Client: The target is a FadR/GntR family transcriptional regulator from Bacillaceae.

Target sequence: ALLMKKEDVKQLLEVRKLLEIGVASLAAEKRTEADLERIQDALKEMGSIEADGELGEKADFAFHLALADASQNELLKHLMNHVSSLLLDTMRDTRKIWLFSKKTSVQRLYEEHERIYNAVAAGNGAQAEAAMLAHLTNVEDVLSGYFEENVQ

Starting binder: MKKITLKDIREFREALEKGVKAYPKDPNSPEAKKALATIHKILVKNGVSSKMAKSLVSGAVEELKQ

The predicted pose of the binder on its target:
Amino acid sequence: ALLMKKEDVKQLLEVRKLLEIGVASLAAEKRTEADLERIQDALKEMGSIEADGELGEKADFAFHLALADASQNELLKHLMNHVSSLLLDTMRDTRKIWLFSKKTSVQRLYEEHERIYNAVAAGNGAQAEAAMLAHLTNVEDVLSGYFEENVQ
Amino acid sequence: MKKITLKDIREFREALEKGVKAYPKDPNSPEAKKALATIHKILVKNGVSSKMAKSLVSGAVEELKQ
């Protein structure tokens, strides 16, 4: 198995912030009711998968791709799909660390994603930006704690 | 650790939108070059190594050729 380097994880989190915060605000602005149904379905799958990291990983990824679809920007959708292989391993490893961290749980991850969904459903771009930034900041905090305990 | 700003996020998104429109028409146009340079600059400003920034820009450009 390939261990994530601390430096690579930090860099990919910055990439996620640059891409996904803007995606959330565009989704809030541009989403249709059909888009909301797809985002909510991914969120429900995340809530139903407590012990299975691999299915939760797929649902987490599907949530973020559904947001990209809701942005109505074919270019952002294409970009998200293209860079997904670079992000996929990091998101999988991040979720594993998140779930085995003493400071988080499947329920907390669900609630973070639910806040993003609620902002998008409300059509509130500023709230969607804030919710996604908060989520990615929490991911960063958990990973920083992990690297301090396990990979120094 | 430097905190990402909403200004950088919005400028990054705008540069992506401009680059996707300009690059397929003429990769060497001033607009295409400026857009890609802005994307690279914002990545590096926010802690992404030049090597990784080049990889991400190259991947995004390759996707546009399809």
């Amino acid at each position: 198995a390939l261990l994530m380097k601390k430096e690579d994880v930090k860099q990919l989190l910055e990439v996620r912030k640059l891409l996904e915060i803007g995606v959330a605000s565009l989704a809030a602005e541009k989403r249709t009711e059909a888009d909301l149904e797809r985002i909510q379905d991914a969120l429900k799958e995340m809530g139903s998968i407590e012990a299975d990291g691999e299915l939760g990983e797929k649902a987490d990824f599907a949530f973020h791709l559904a947001l990209a679809d809701a942005s109505q920007n074919e270019l952002l959708k294409h970009l998200m799909n293209h860079v997904s292989s670079l992000l996929l391993d990091t998101m999988r490893d991040t979720r594993k660390i998140w779930l085995f961290s003493k400071k988080t749980s499947v329920q907390r991850l669900y609630e973070e994603h639910e806040r993003i969904y609620n902002a998008v459903a409300a059509g509130n771009g500023a709230q969607a930006e804030a919710a996604m930034l908060a989520h990615l900041t929490n991911v960063e905090d958990v990973l920083s704690g992990y690297f301090e305990e396990n990979v120094q | 650790m430097k905190k990402i700003t909403l200004k950088d996020i919005r400028e990054f998104r705008e540069a992506l939108e401009k680059g996707v429109k300009a690059y397929p028409k003429d990769p060497n146009s001033p607009e295409a070059k400026k857009a890609l340079a802005t994307i690279h600059k914002i990545l590096v400003k926010n802690g992404v190594s030049s090597k990784m920034a080049k990889s991400l820009v190259s991947g995004a450009v390759e996707e546009l050729k399809q």

Consultant: All structures and binding effects discussed here are computed predictions, not laboratory measurements.

Client: In binder helix 1, Ile9 touches target Leu18 and Ile21, Arg13 hydrogen-bonds to Ser25, and Leu16 meets Leu79; in helix 3, Glu63 meets target His78. What is your verdict on I9M/R13Q/L16N/E63L?

Consultant: Strongly unfavourable; predicted binding falls sharply. No reliable binding arrangement emerges, so contacts cannot explain why. The starting binder remains the reference.

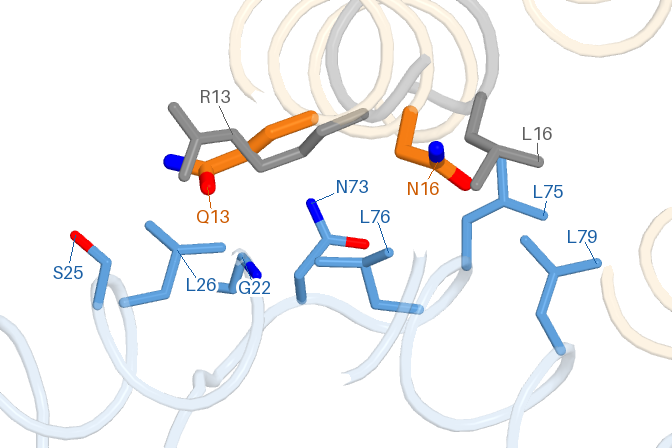
L16N/R13Q, with old side chains gray, new ones orange, and target residues including Ser25, Leu26 and Leu79 blue. Here and below, any dashes link polar atoms that lie close in one sampled model; the text counts only contacts that most of the models share.

Client: Binder Val20, in helix 1, rests against target Leu75. Is V20A bad news?

Consultant: No, it's good news for predicted binding, and this mutant becomes the reference. Alanine only grazes target Asn73, Glu74 and Leu75, while binder Phe12 gains target Leu79. A smaller side chain may let the helix settle better.

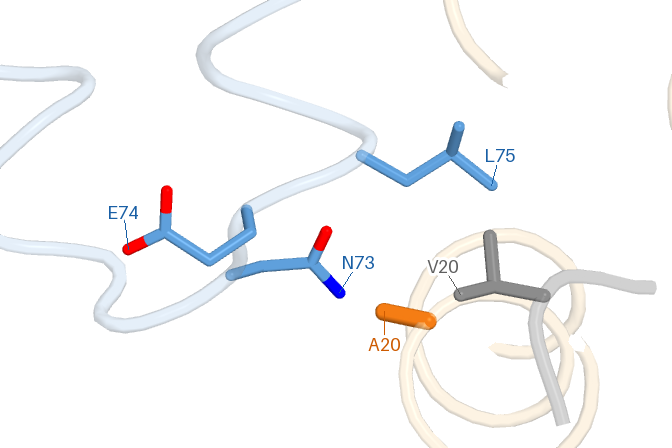
V20A with target Asn73, Glu74 and Leu75.

Client: Binder Arg13 bonds to target Ser25, Leu16 touches Leu75 and Leu76, helix 2's Leu43 meets Val15, and loop Gly47 skims Gln11. Gain, loss or no change from R13I/L16T/L43N/G47Y?

Consultant: A large predicted loss. Binder Thr16 hydrogen-bonds to target Asn73, but the Ser25 bond disappears, and binder Asn43 lies against target Leu18. Putting a polar amide on that oily surface may contribute.

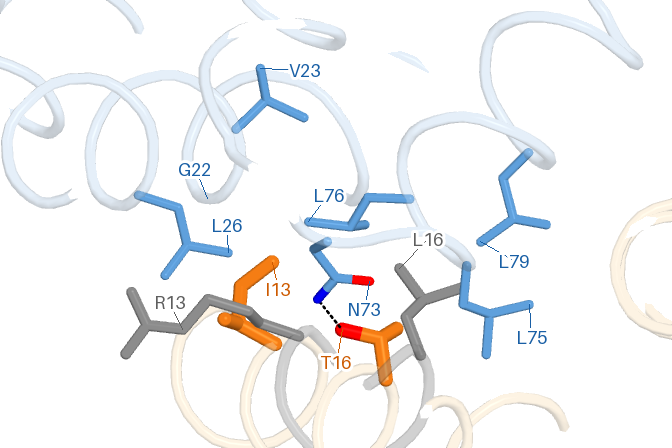
L16T/R13I with target Gly22, Leu26, Asn73 and Leu76.

Client: In binder helix 1, Leu16 also makes a backbone hydrogen bond to target Asn73, and Gly19 brushes Leu75. Would L16W/G19Q be an upgrade?

Consultant: No, a predicted downgrade. Tryptophan reaches target Leu19, Leu76 and Leu79 but loses that bond, and glutamine finds no lasting partner. The bulky ring may hold the backbone away.

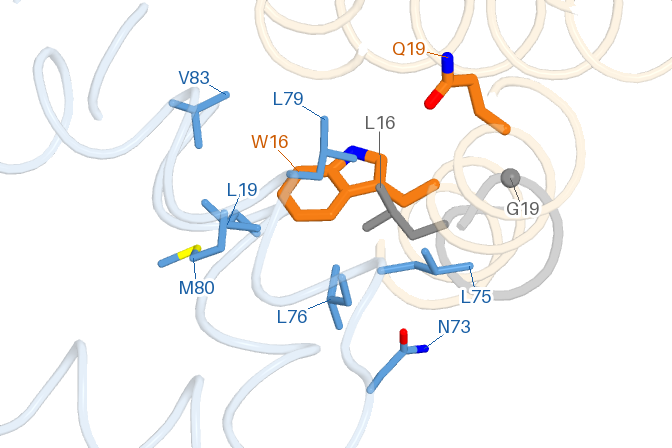
L16W/G19Q with target Leu19, Asn73, Leu76 and Leu79.

Client: Binder Phe12, in helix 1, covers target Leu18, Leu19 and Leu79. In helix 3, Met52 touches target Asp8, Gln11 and Leu12, Leu56 meets Leu12, Val15 and Leu79, and Gly59 grazes His82. How do you judge F12V/M52N/L56Q/G59L?

Consultant: Unfavourable; modelled binding drops. The binder shifts, valine keeps only target Leu18, and the other new residues make little contact. Lost hydrophobic packing is the likely cause.

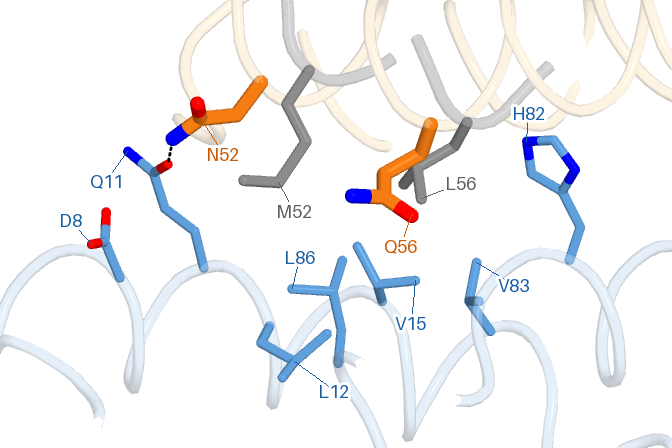
L56Q/M52N with target Asp8, Gln11, Leu12 and Val15.

Client: Is F12K/L56I, at two of those same leucine-facing binder positions, bad news?

Consultant: Yes, very bad news in the predictions. Isoleucine still touches target Leu12 and Val15, but lysine retains only Leu18. A charge probably suits this leucine patch poorly, though the two effects are not separated.

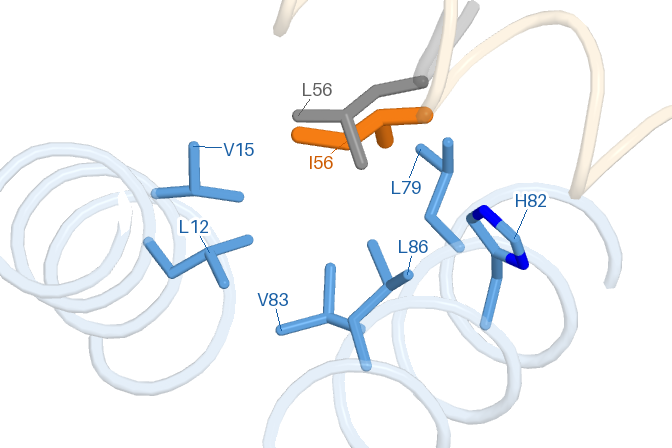
L56I with target Leu12, Val15 and Val83.

Client: Binder Ile39 in helix 2 and Val61 in helix 3 scarcely reach target Leu75. Gain, loss or no change from I39F/V61F?

Consultant: A predicted loss. Binder Phe61 settles against target Leu75, but Phe39 finds no stable contact, and binder Phe12, Leu43 and Met52 each lose a partner. The added bulk may disturb the fit elsewhere.

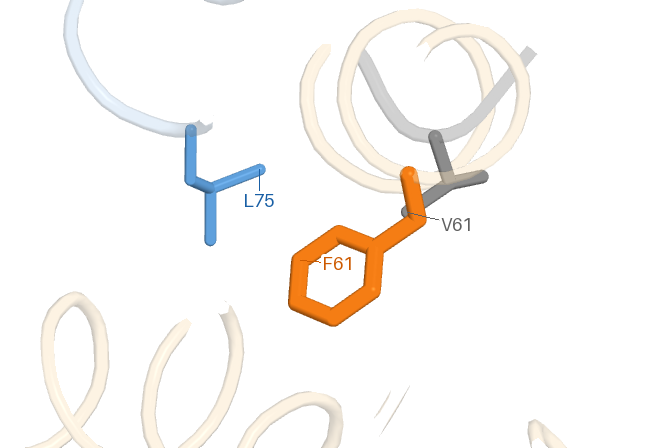
V61F with target Leu75.

Client: Binder loop residue Ile4 lies on target Lys17 and Leu18, and Leu43 on Val15. Suppose someone swaps in I4V/L43M. Is that an upgrade?

Consultant: Yes, a predicted upgrade, and the new reference. Valine keeps both partners, while methionine touches target Val15 and Leu79. Its flexible, nonpolar chain may bridge the two target helices, but neither mutation can be credited alone.

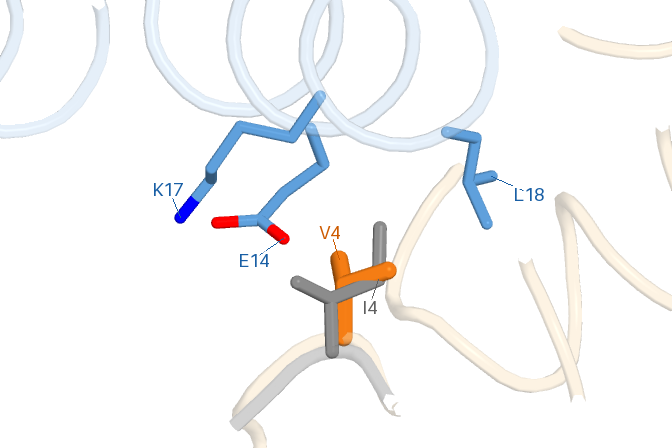
I4V with target Glu14, Lys17 and Leu18.

Client: Binder Phe12 and Leu16 face the target's leucines, helix 2's Asn46 meets target Leu18, and helix 3's Leu64 meets Glu74, Leu75 and His78. Your verdict on F12H/L16W/N46D/L64K?

Consultant: Strongly unfavourable; computed binding plunges, with no dependable complex to inspect. Adding polarity and charge against leucines is one plausible cause.

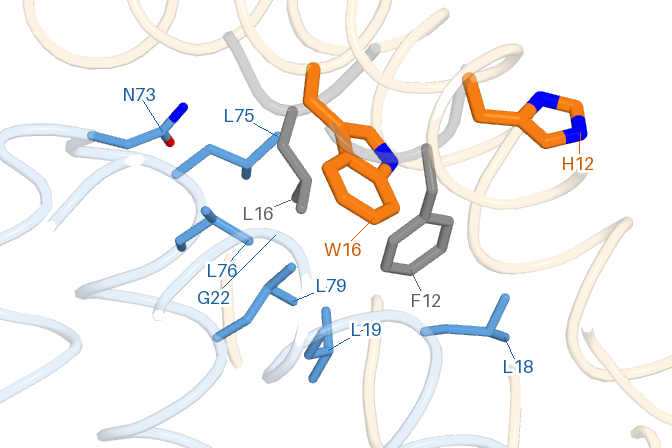
L16W/F12H with target Leu18, Leu19, Leu76 and Leu79.

Client: Binder Ile9 contacts target Ile21, and Val61 skims Leu75. Is I9A/V61L bad news?

Consultant: No, predicted binding improves, and both mutations join the reference. Their own partners stay the same, but binder Leu6 gains target Ile21 and Arg10 forms a salt bridge with Glu129, while binder Met43 loses its packing. Alanine may make room for helix 1 to seat better.

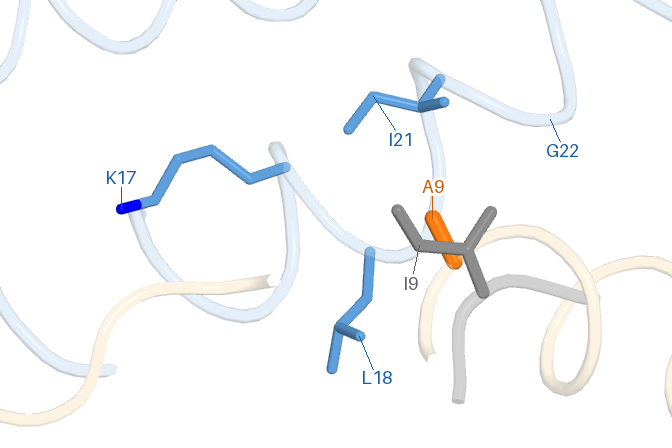
I9A with target Leu18, Ile21 and Gly22.

Client: Along binder helix 1, Leu6 touches target Ile21 and Leu133, Ala9 meets Ile21, Phe12 covers Leu18 and Leu19, and Glu17 meets Leu26. Gain, loss or no change from L6A/A9L/F12M/E17P?

Consultant: A large predicted loss. The binder's placement is too uncertain to read contacts, though proline could disrupt this helix.

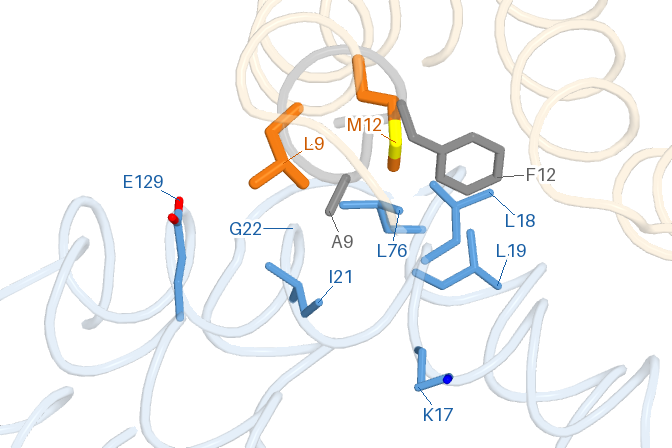
A9L/F12M with target Leu18, Leu19 and Ile21.

Client: In binder helix 3, Met52 spans target Asp8, Gln11 and Leu12, and Ala60 sits against His78 and Leu79. Would M52L/A60L be an upgrade?

Consultant: No, a modelled downgrade. Binder Leu52 keeps only target Gln11, and Leu60 trades His78 for Leu75. Leucine may lack reach at the first site and be too large at the second.

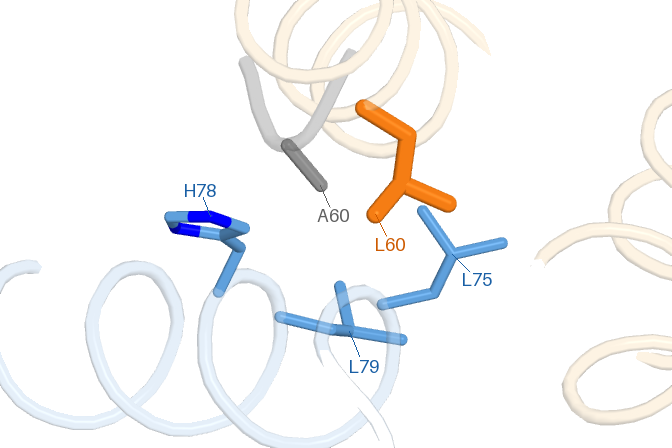
A60L with target Leu75, His78 and Leu79.

Client: Binder Val4 touches target Lys17 and Leu18, and Phe12 touches Leu18 and Leu19. What verdict does V4Y/F12Q get?

Consultant: Strongly unfavourable; expected binding is far weaker. There is no trustworthy pose to explain it, but an amide is probably a poor substitute for a ring among leucines.

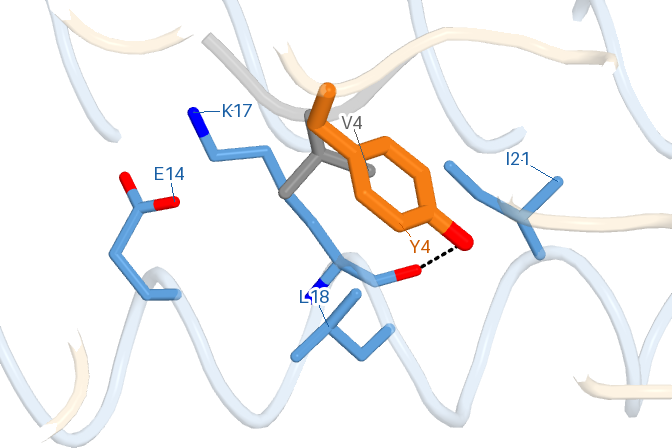
V4Y with target Glu14, Lys17, Leu18 and Ile21.

Client: Is V4P/F12V, starting from those same contacts, bad news?

Consultant: Yes, predicted binding declines. Proline makes no consistent contact, and binder Val12 reaches target Leu18 but not Leu19. Valine seems too small to cover the patch.

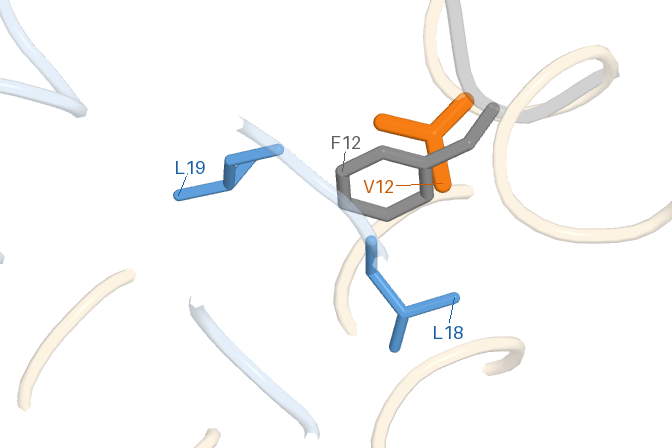
F12V with target Leu18 and Leu19.

Client: Binder Leu6 rests on target Ile21 and Leu133. Gain, loss or no change from L6I?

Consultant: Essentially no predicted change, so the reference stands. Isoleucine keeps both partners and adds target Glu129, suggesting that either hydrophobic shape fits.

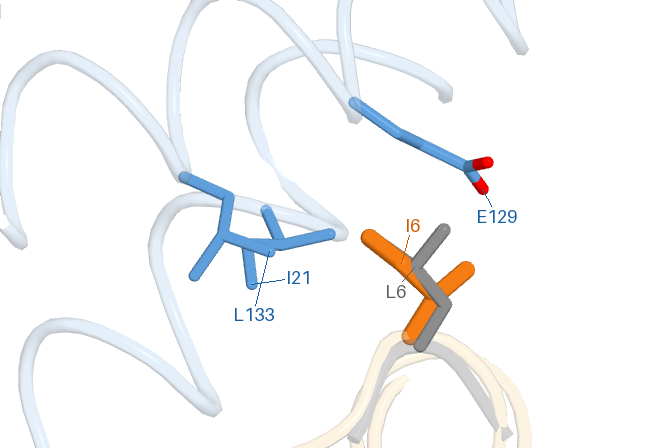
L6I with target Ile21, Glu129 and Leu133.

Client: Binder Leu64 lies against target Glu74, Leu75 and His78. Would L64M be an upgrade?

Consultant: No, more of a wash in the predictions, and leucine stays. Methionine meets the same residues, probably supplying similar nonpolar packing.

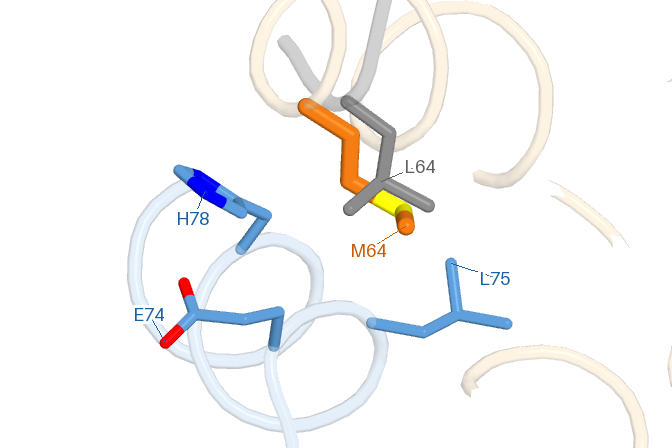
L64M with target Glu74, Leu75 and His78.

Client: Binder Val4 contacts target Lys17 and Leu18, while helix 1's Arg10 pairs with target Glu129. Your verdict on V4L/R10M?

Consultant: Unfavourable; computed binding goes down. Leucine has no persistent contact, and methionine touches target Glu129 but, being uncharged, forms no salt bridge. Either loss could matter.

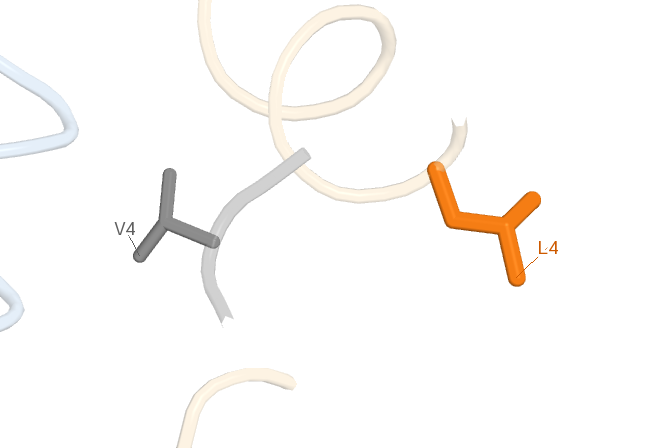
V4L, with the old binder laid onto the new pose and no target residue close enough to draw.

Client: Binder Met1, in a loop, and Gly59 have no stable partners. Binder Leu16 bonds to target Asn73 and touches Leu75 and Leu76, while Glu63 hydrogen-bonds to target His78. Is M1Q/L16A/G59A/E63D bad news?

Consultant: No, it's good news for predicted binding, and this mutant becomes the reference. Binder Gln1 stays free, and Ala16 keeps target Leu76 and the backbone bond to Asn73. Binder Asp63 and the backbone of Ala59 both hydrogen-bond to target His82. Engaging that histidine may help, though no mutation is isolated.

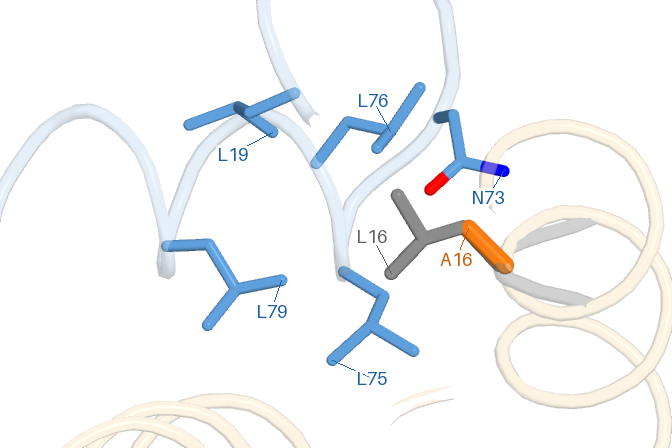
L16A with target Asn73, Leu75 and Leu76.

Client: Binder Ala60 sits against target His78 and Leu79, and Leu61 brushes Leu75. Gain, loss or no change from A60Y/L61I?

Consultant: A predicted loss. Tyrosine meets target Leu75 and His78 but loses Leu79, and isoleucine makes no lasting contact. Binder Met52, Leu56 and Leu64 each lose a partner, suggesting that the ring crowds helix 3.

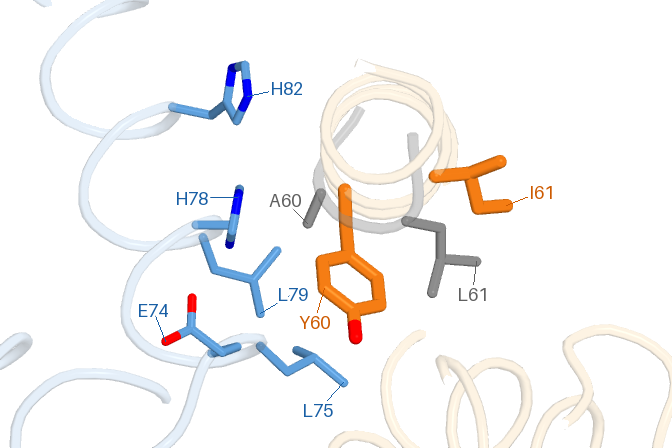
A60Y/L61I with target Leu75, His78 and Leu79.

Client: Which design is best overall?

Consultant: The one carrying M1Q/I4V/I9A/L16A/V20A/L43M/G59A/V61L/E63D, which is predicted to bind far better than the start.

Final binder: QKKVTLKDAREFREAAEKGAKAYPKDPNSPEAKKALATIHKIMVKNGVSSKMAKSLVSAALEDLKQ

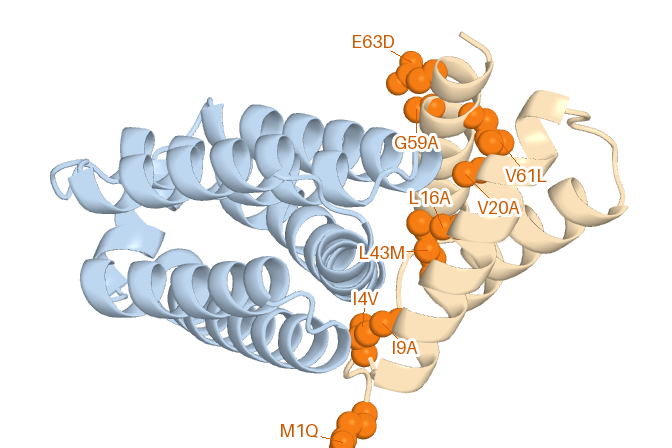
The whole final complex, with the target pale blue, the binder pale orange, and side chains that differ from the start as orange spheres.

Client: What does this target want from a binder?

Consultant: The predictions favour hydrophobic cover for target Val15, Leu18, Leu19 and Leu79, supplied by binder Phe12 with Val4, Ile42, Val48 and Leu56, and extended by Met52 to target Leu12. Every mutant replacing Phe12 fares worse, although each carries other mutations. Binder position 6 accepts leucine or isoleucine, and 64 leucine or methionine.

Around that core they favour polar links: binder Arg10 to target Glu129, Arg13 to Ser25 and Glu29, Ser49 to Gln11, Asp63 to His82, and the backbone of Ala16 to Asn73.

They also favour alanine at binder positions 9, 16, 20, 59 and 60, although only position 20 has a single mutation to support it. They argue against bulky residues at 16 and 60, polar or charged replacements in the hydrophobic core, and proline within helix 1.